The target is a DNA-binding protein from Actinomycetota, possibly a single domain of it: MSLKPIDPEIMELAEGEVRLLGGRCGSCGEITFPRRDSCPTCGADGVQPVRLADRGVLWSWTIQRFPPPSPPYLPDGDDFTPFGLGYVELPGEVIVETRLTESDPARLHIGMPMRLTGVEVPAETDSAAITFAFAPEHEEGS

The starting binder is a nanobody, numbered sequentially along its chain: EVQLVESGGGVVQPGGSLRLSCVASRIILRLKDTAWYRQTPGNQRDWLATIFIGGAILYADSVKGRFTVSRDNAKNTVYLQMNSLRPEDTALYYCRDNTNGYWGQGTLVTVSS

This is the structural model for those sequences.
């Protein structure tokens, strides 16, 4: 497999599908993403890896319309493409901060069904990597 | 009811090429995450490749470098370009709409001398 997950601690690629890796506390049952070594709610150390749901609902969103302000700003790359950012609530689990594949505000609304997918991003080597994103599960108007 | 239709299968000699198409019916308005599988009699379907809605593509090691996936959104079609075909590539080839879980009926590829 030539493409690797951007962070194998928080996601995996299995048979061409993306899975998120969270944590479940063995003591209190709290689910977290990313997984942590100890439970942030009760402090227990018995946090076990768990694959999270691959569907949820859009809890909030925004559109990143500008490149990050960063002096000095290098002028050799002006090809910024706006992208969606948001939070997707995985039912009974956790709210995940995520990139969205939809960037048109007219096609986004709170509560809409969302499905986990992968997007290619640059890696520090000559290869690319896959990070996770959520996409609308159904078509929203034309 | 058939949601996906594969085509482009046939008989080809070793070393040859074929291009398969996976066309979604109008009920599937736009293909999103889409995968290719193949199956020989008596075996489970083997995953070959996935193209994500954003365009990233993953390949199984067994076909990397020989098979290429592409998408044409205007035709609601995903393609599998198969090069350097070998007799062990003989199989029924399926596409799958990973978003909705739909499978096509398959297209047969036979590689024989």
């Amino acid at each position: 497999m030539s493409l690797k997950p951007i962070d194998p601690e928080i996601m995996e690629l299995a048979e061409g599908e993306v899975r998120l890796l969270g944590g479940r506390c063995g003591s209190c049952g709290e689910i977290t993403f990313p997984r942590r070594d100890s439970c942030p709610t009760c402090g227990a150390d018995g946090v076990q890896p768990v694959r999270l749901a691959d569907r949820g609902v859009l809890w909030s969103w925004t559109i990143q319309r500008f490149p990050p302000p960063s002096p000095p700003y290098l002028p050799d790359g002006d090809d910024f493409t706006p992208f969606g950012l948001g939070y997707v609530e995985l039912p009974g689990e956790v709210i995940v901060e995520t990139r969205l594949t939809e960037s048109d505000p007219a096609r986004l609304h709170i509560g809409m069904p969302m499905r986990l997918t992968g997007v290619e991003v640059p890696a520090e080597t000559d290869s690319a990597a896959i990070t996770f994103a959520f996409a609308p599960e159904h078509e929203e108007g034309s | 009811e058939v949601q996906l239709v594969e085509s482009g299968g046939g008989v080809v000699q070793p070393g040859g090429s074929l291009r398969l198409s996976c066309v979604a019916s109008r009920i599937i308005l736009r293909l999103k995450d889409t995968a290719w599988y193949r199956q020989t009699p008596g075996n489970q379907r083997d995953w070959l490749a996935t193209i994500f809605i954003g365009g990233a593509i993953l390949y199984a090691d067994s076909v990397k470098g020989r098979f290429t996936v592409s998408r044409d959104n205007a035709k609601n079609t995903v393609y599998l370009q198969m090069n350097s075909l070998r007799p062990e590539d003989t199989a029924l080839y399926y596409c799958r709409d990973n978003t909705n879980g739909y499978w096509g009926q398959g297209t047969l590829v036979t590689v024989s001398s």

All structures and changes in binding here are computed, not measured.

## Trial 1: Arg30His, Phe52Ile, Ala56Pro

Arg30His, Phe52Ile and Ala56Pro are predicted to destabilize the complex severely. In the template, the best design so far, Phe52 of CDR2 lies against the target's Val18, Gly118 and Ile130. Ala56 meets target Glu120, while Arg30 only grazes Glu139. Losing the ring or constraining the loop with proline could be responsible, but the variant has no reliable pose to inspect.

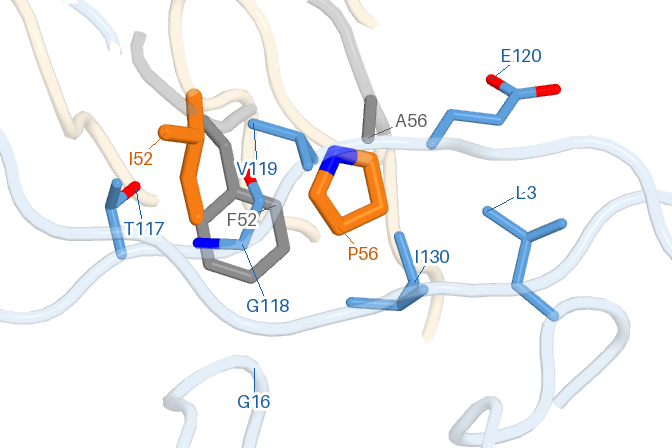
Phe52Ile and Ala56Pro laid onto the template's pose near target Gly118, Glu120 and Ile130, with old side chains gray, new ones orange and target residues blue. These views use one predicted model apiece and draw its polar contacts as dashes; a bond that most other predictions lack is treated as absent in the text.

## Trial 2: Leu58Trp

Predicted binding after Leu58Trp is weaker. This CDR2 leucine rests on the target's Leu3, Leu13 and Gly16. Tryptophan keeps those neighbors and adds Ala14, so the contacts don't explain the loss, though the indole may simply fit less comfortably.

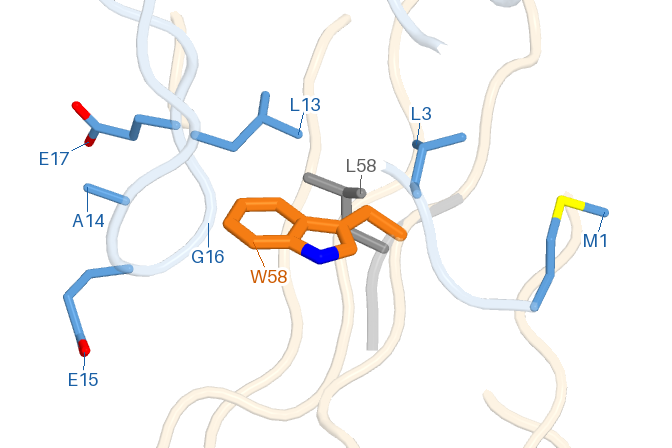
Leu58Trp beside target Leu3, Leu13, Ala14 and Gly16.

## Trial 3: Thr50His, Asn98Lys

With Thr50His and Asn98Lys applied, binding is expected to go down. His50 still hydrogen-bonds to the backbone of target Gly16 but no longer packs against it. In CDR3, position 98 trades its backbone hydrogen bond to target Arg115 for a salt bridge with Glu17, while the binder's Arg96 loses its own bridge to that glutamate. The lysine seems to displace an existing partner.

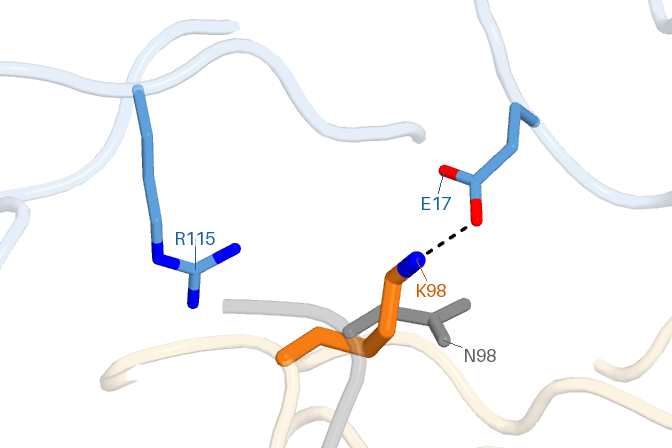
Asn98Lys with target Glu17 and Arg115.

## Trial 4: Lys32Phe, Asp33Glu, Asn98Pro

Relative to the template, Lys32Phe, Asp33Glu and Asn98Pro make the modelled interaction far weaker, and no dependable pose emerges. All replace hydrogen-bonding residues: Lys32 binds the target backbone at Pro136 and Glu137, Asp33 binds Thr117, and the Asn98 backbone binds Arg115. Any of these polar links may have been disrupted.

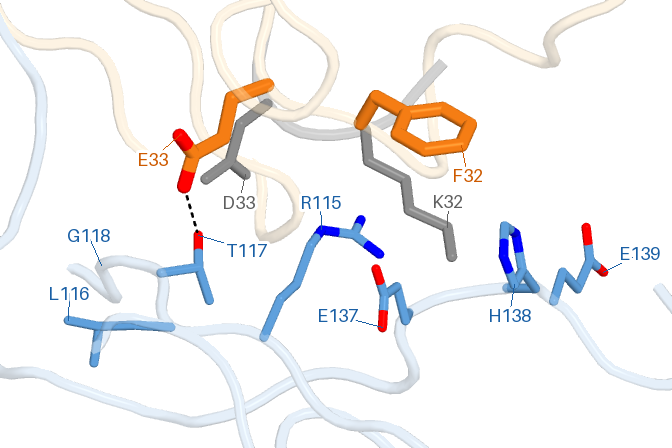
Asp33Glu and Lys32Phe near target Thr117 and Glu137.

## Trial 5: Phe52Pro, Tyr59Met

Phe52Pro with Tyr59Met is estimated to diminish binding greatly, again without a trustworthy pose. Tyr59 hardly reaches the target's Met1, whereas Phe52 covers a hydrophobic patch that proline could scarcely fill. That makes position 52 the likelier cause, although it isn't tested alone.

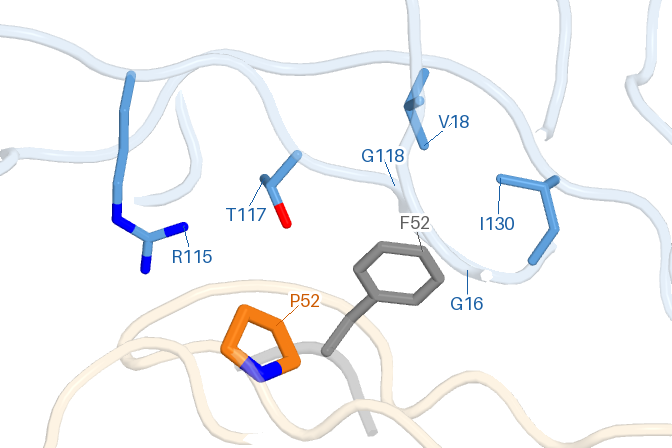
Phe52Pro near target Val18, Gly118 and Ile130.

## Trial 6: Arg30His, Thr99His

With Arg30His and Thr99His, the binder likely ranks alongside the template, which is retained. His30 now packs and hydrogen-bonds with target Glu139. His99 stays against Arg115 and reaches the target backbone at Pro136 and Glu137, but gives up the backbone hydrogen bond to Arg55. Gains and losses may cancel. Arg30His also looks an unlikely cause of the collapse in trial 1.

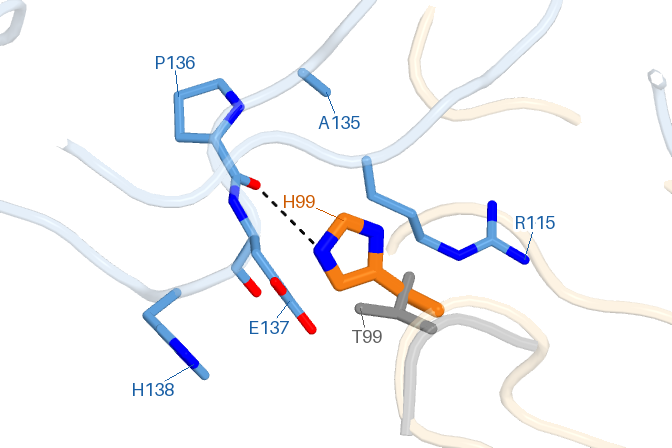
Thr99His beside target Arg115, Pro136 and Glu137.

## Trial 7: Phe52Gln, Ile53Leu, Thr99Asn

Phe52Gln, Ile53Leu and Thr99Asn are predicted to destabilize the complex sharply, leaving its geometry uncertain. Glutamine brings a polar amide to the phenylalanine's hydrophobic site, leucine reshapes the side chain against target Thr117, and asparagine alters the one against Arg115. Every variant lacking Phe52 has lost its pose, though always with other mutations present.

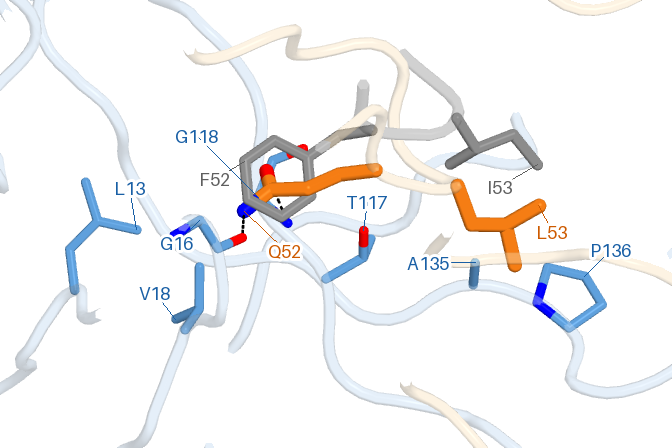
Phe52Gln and Ile53Leu near target Val18, Thr117 and Gly118.

## Trial 8: Leu31Tyr, Thr99Glu

Computed binding after Leu31Tyr and Thr99Glu is stronger, and this variant becomes the template. Leu31 in CDR1 had no lasting contact, but tyrosine leans on target His138 and hydrogen-bonds to Arg115 through its backbone. Glu99 preserves the threonine's contacts with target Arg55 and Arg115 and adds a salt bridge to the latter. Both mutations thus engage Arg115, and either could contribute.

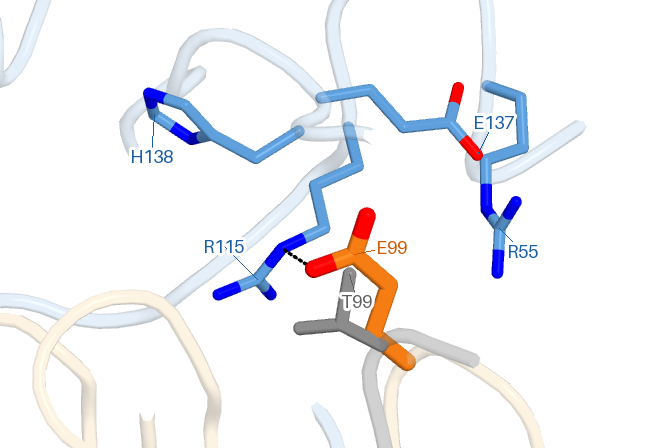
Thr99Glu with target Arg55, Arg115, Glu137 and His138.

## Trial 9: Gly54Leu

If Gly54Leu is applied, binding is expected to go up, so it joins the template. The CDR2 glycine makes no persistent contact, while leucine reaches the target's Thr101 and Val119. Burying this surface apparently outweighs the loss of binder Phe52's contact with Ile130 and of Trp47's hydrogen bond to the Glu15 backbone.

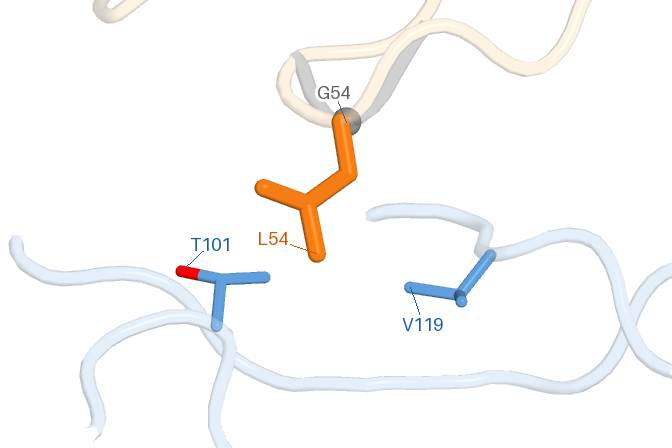
Gly54Leu against target Thr101 and Val119.

## Trial 10: Glu99Asn

Relative to the template, Glu99Asn makes the predicted interaction weaker. Asparagine keeps the backbone link to target Arg55, but an ordinary hydrogen bond replaces the salt bridge to Arg115, and the bond to the His138 backbone goes. The carboxylate seems worth having despite the like charge of target Glu137 nearby.

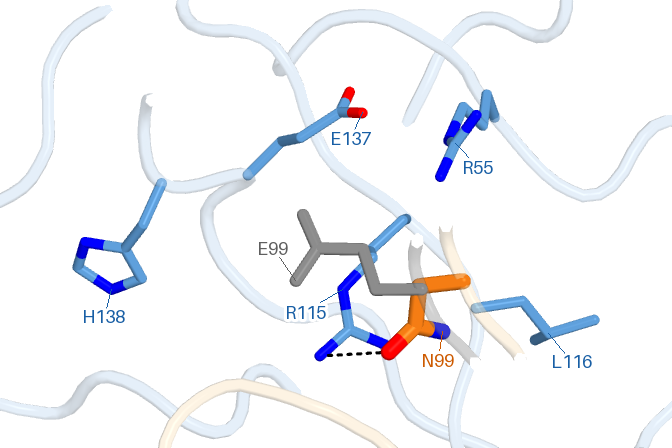
Glu99Asn among target Arg55, Arg115, Glu137 and His138.

## Trial 11: Lys32Arg, Glu99Asn

Lys32Arg with Glu99Asn is estimated to diminish binding. Arg32 hydrogen-bonds to the backbone of target His138, just as the template's lysine now does. Asn99 again lacks the salt bridge to Arg115, and binder Tyr31 loses its backbone bond to that arginine. Glu99Asn was unfavorable alone, so it could account for this result.

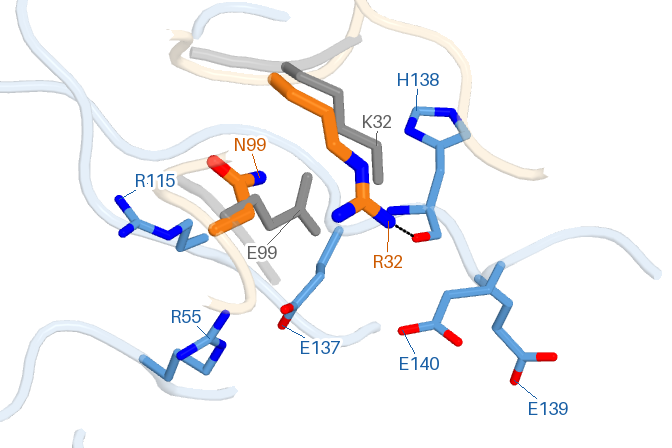
Glu99Asn and Lys32Arg near target Arg115 and His138.

## Trial 12: Arg96Gly

With Arg96Gly, the binder likely ranks far below the template. Glycine removes the CDR3 salt bridge to target Glu17 and offers nothing in exchange. Other contacts shift too: binder Tyr31 loses its bond to Arg115, and Glu99 swaps its backbone bond to Arg55 for a salt bridge. Arg96 may therefore both anchor the binder and hold its loops in position.

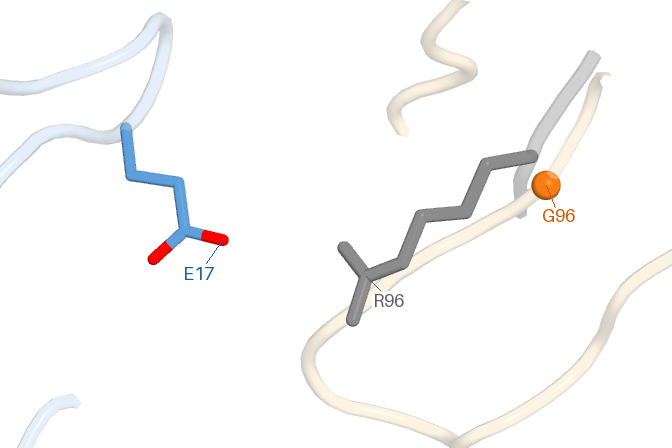
Arg96Gly opposite target Glu17.

## Trial 13: Tyr31Leu

Tyr31Leu, a return to the starting residue, is predicted to destabilize the complex. The contacts with target His138 and Arg115 vanish, as does the salt bridge from binder Glu99 to Arg115. This isolates a benefit of the tyrosine, and suggests that it helps organize the pairing around that arginine.

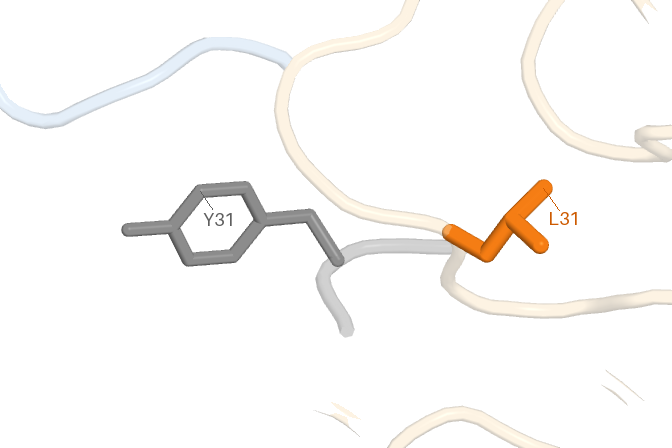
Tyr31Leu with the old binder laid onto the new pose, and no target residue close enough to be drawn.

## Trial 14: Ile27Arg, Ile28Tyr, Thr50Leu

Modelled binding after Ile27Arg, Ile28Tyr and Thr50Leu is much weaker. In CDR1, Arg27 lies against target Glu140 as isoleucine did, and Tyr28 only brushes it. Leu50 stays on Gly16 but has no hydroxyl to bond with its backbone. The binder's Arg96 also loses its bridge to Glu17, as in trial 3, hinting that Thr50 supports this pairing, though neither trial changes it alone.

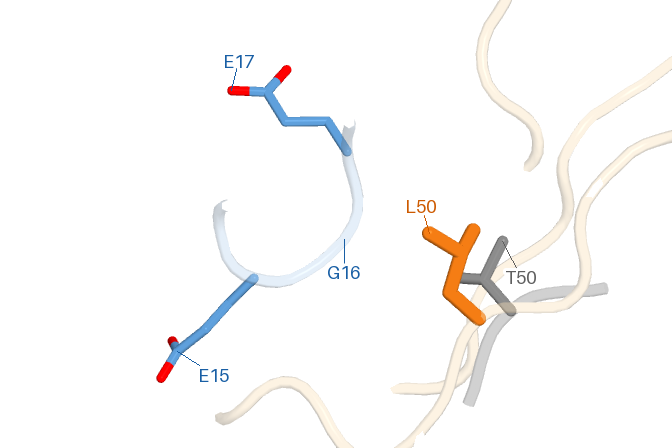
Thr50Leu beside target Glu15, Gly16 and Glu17.

## Trial 15: Lys32Arg, Ile53Val, Ile57Lys

With Lys32Arg, Ile53Val and Ile57Lys applied, binding is expected to go up, and all three enter the template. The hydrogen bond from position 32 moves from the backbone of target His138 to that of Glu139. Val53 retains isoleucine's contacts with Thr101 and Thr117, and position 57 stays marginal, near Leu3. Added positive charge may suit this acidic target, but the contacts don't reveal which mutation helps.

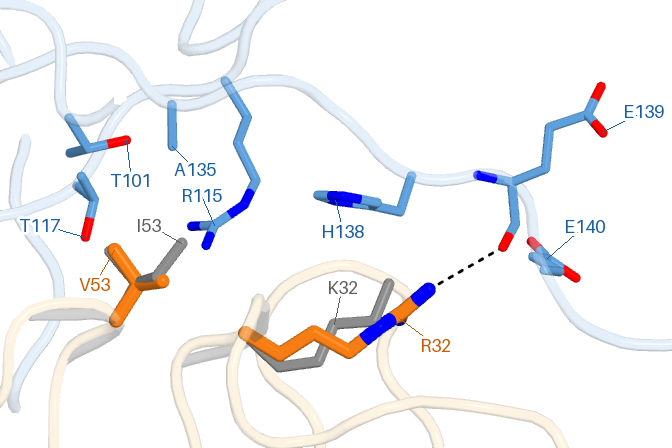
Ile53Val and Lys32Arg near target Thr101, Thr117, His138 and Glu139.

## Trial 16: Arg26Lys, Leu58Tyr, Tyr59Leu

Relative to the template, Arg26Lys, Leu58Tyr and Tyr59Leu make the computed interaction weaker. Position 26 loses its main-chain hydrogen bond with target Gly141. Tyr58 extends to Ile130, and Leu59 keeps the backbone bond to Ser2 while packing against it. The lost bond may matter, or an aromatic ring at 58 may fit poorly, as trial 2 suggests.

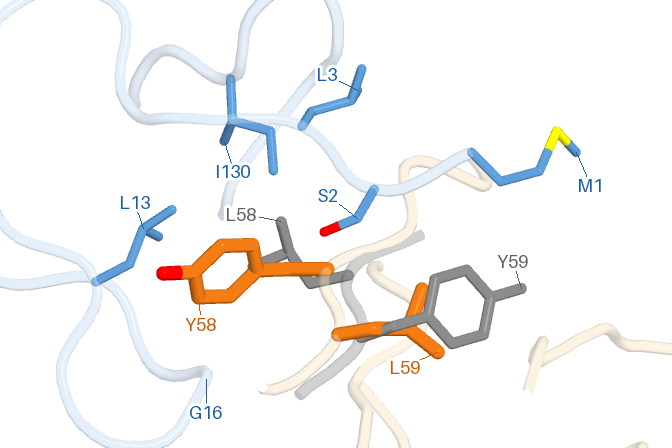
Leu58Tyr and Tyr59Leu near target Ser2, Leu3, Leu13 and Ile130.

## What the predictions favor

The best design comes from trial 15 and carries Leu31Tyr, Lys32Arg, Ile53Val, Gly54Leu, Ile57Lys and Thr99Glu. It is predicted to bind far better than the starting nanobody, with a confidently modelled interface.

Its sequence is: EVQLVESGGGVVQPGGSLRLSCVASRIILRYRDTAWYRQTPGNQRDWLATIFVLGAKLYADSVKGRFTVSRDNAKNTVYLQMNSLRPEDTALYYCRDNENGYWGQGTLVTVSS

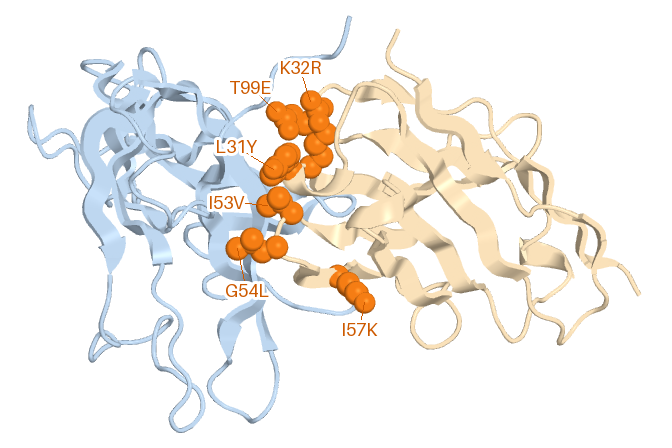
The final complex, with the target pale blue, the binder pale orange and side chains that differ from the start as orange spheres.

The predictions favor complementary charges from the binder: arginine at 96 for target Glu17, and glutamate at 99 for Arg115, which binder Asp33 also bridges. Tyrosine at 31 appears to support this arrangement while resting on target His138, and a long basic side chain at 32 reaches the backbone of the target's tail.

In CDR2, they favor hydrophobic side chains matched to their sites: phenylalanine at 52 over target Val18 and Gly118, valine at 53 and leucine at 54 by Thr101, and leucine at 58 against Leu3 and Leu13. Position 50 seems to suit a small hydroxyl-bearing residue that can bond to the Gly16 backbone.

The clearest things to avoid are removing Arg96, neutralizing Glu99, returning Tyr31 to leucine and enlarging Leu58 to tryptophan. Replacing Phe52 or Thr50, or putting lysine at 98, also looks unfavorable, though that evidence comes only from combined mutations.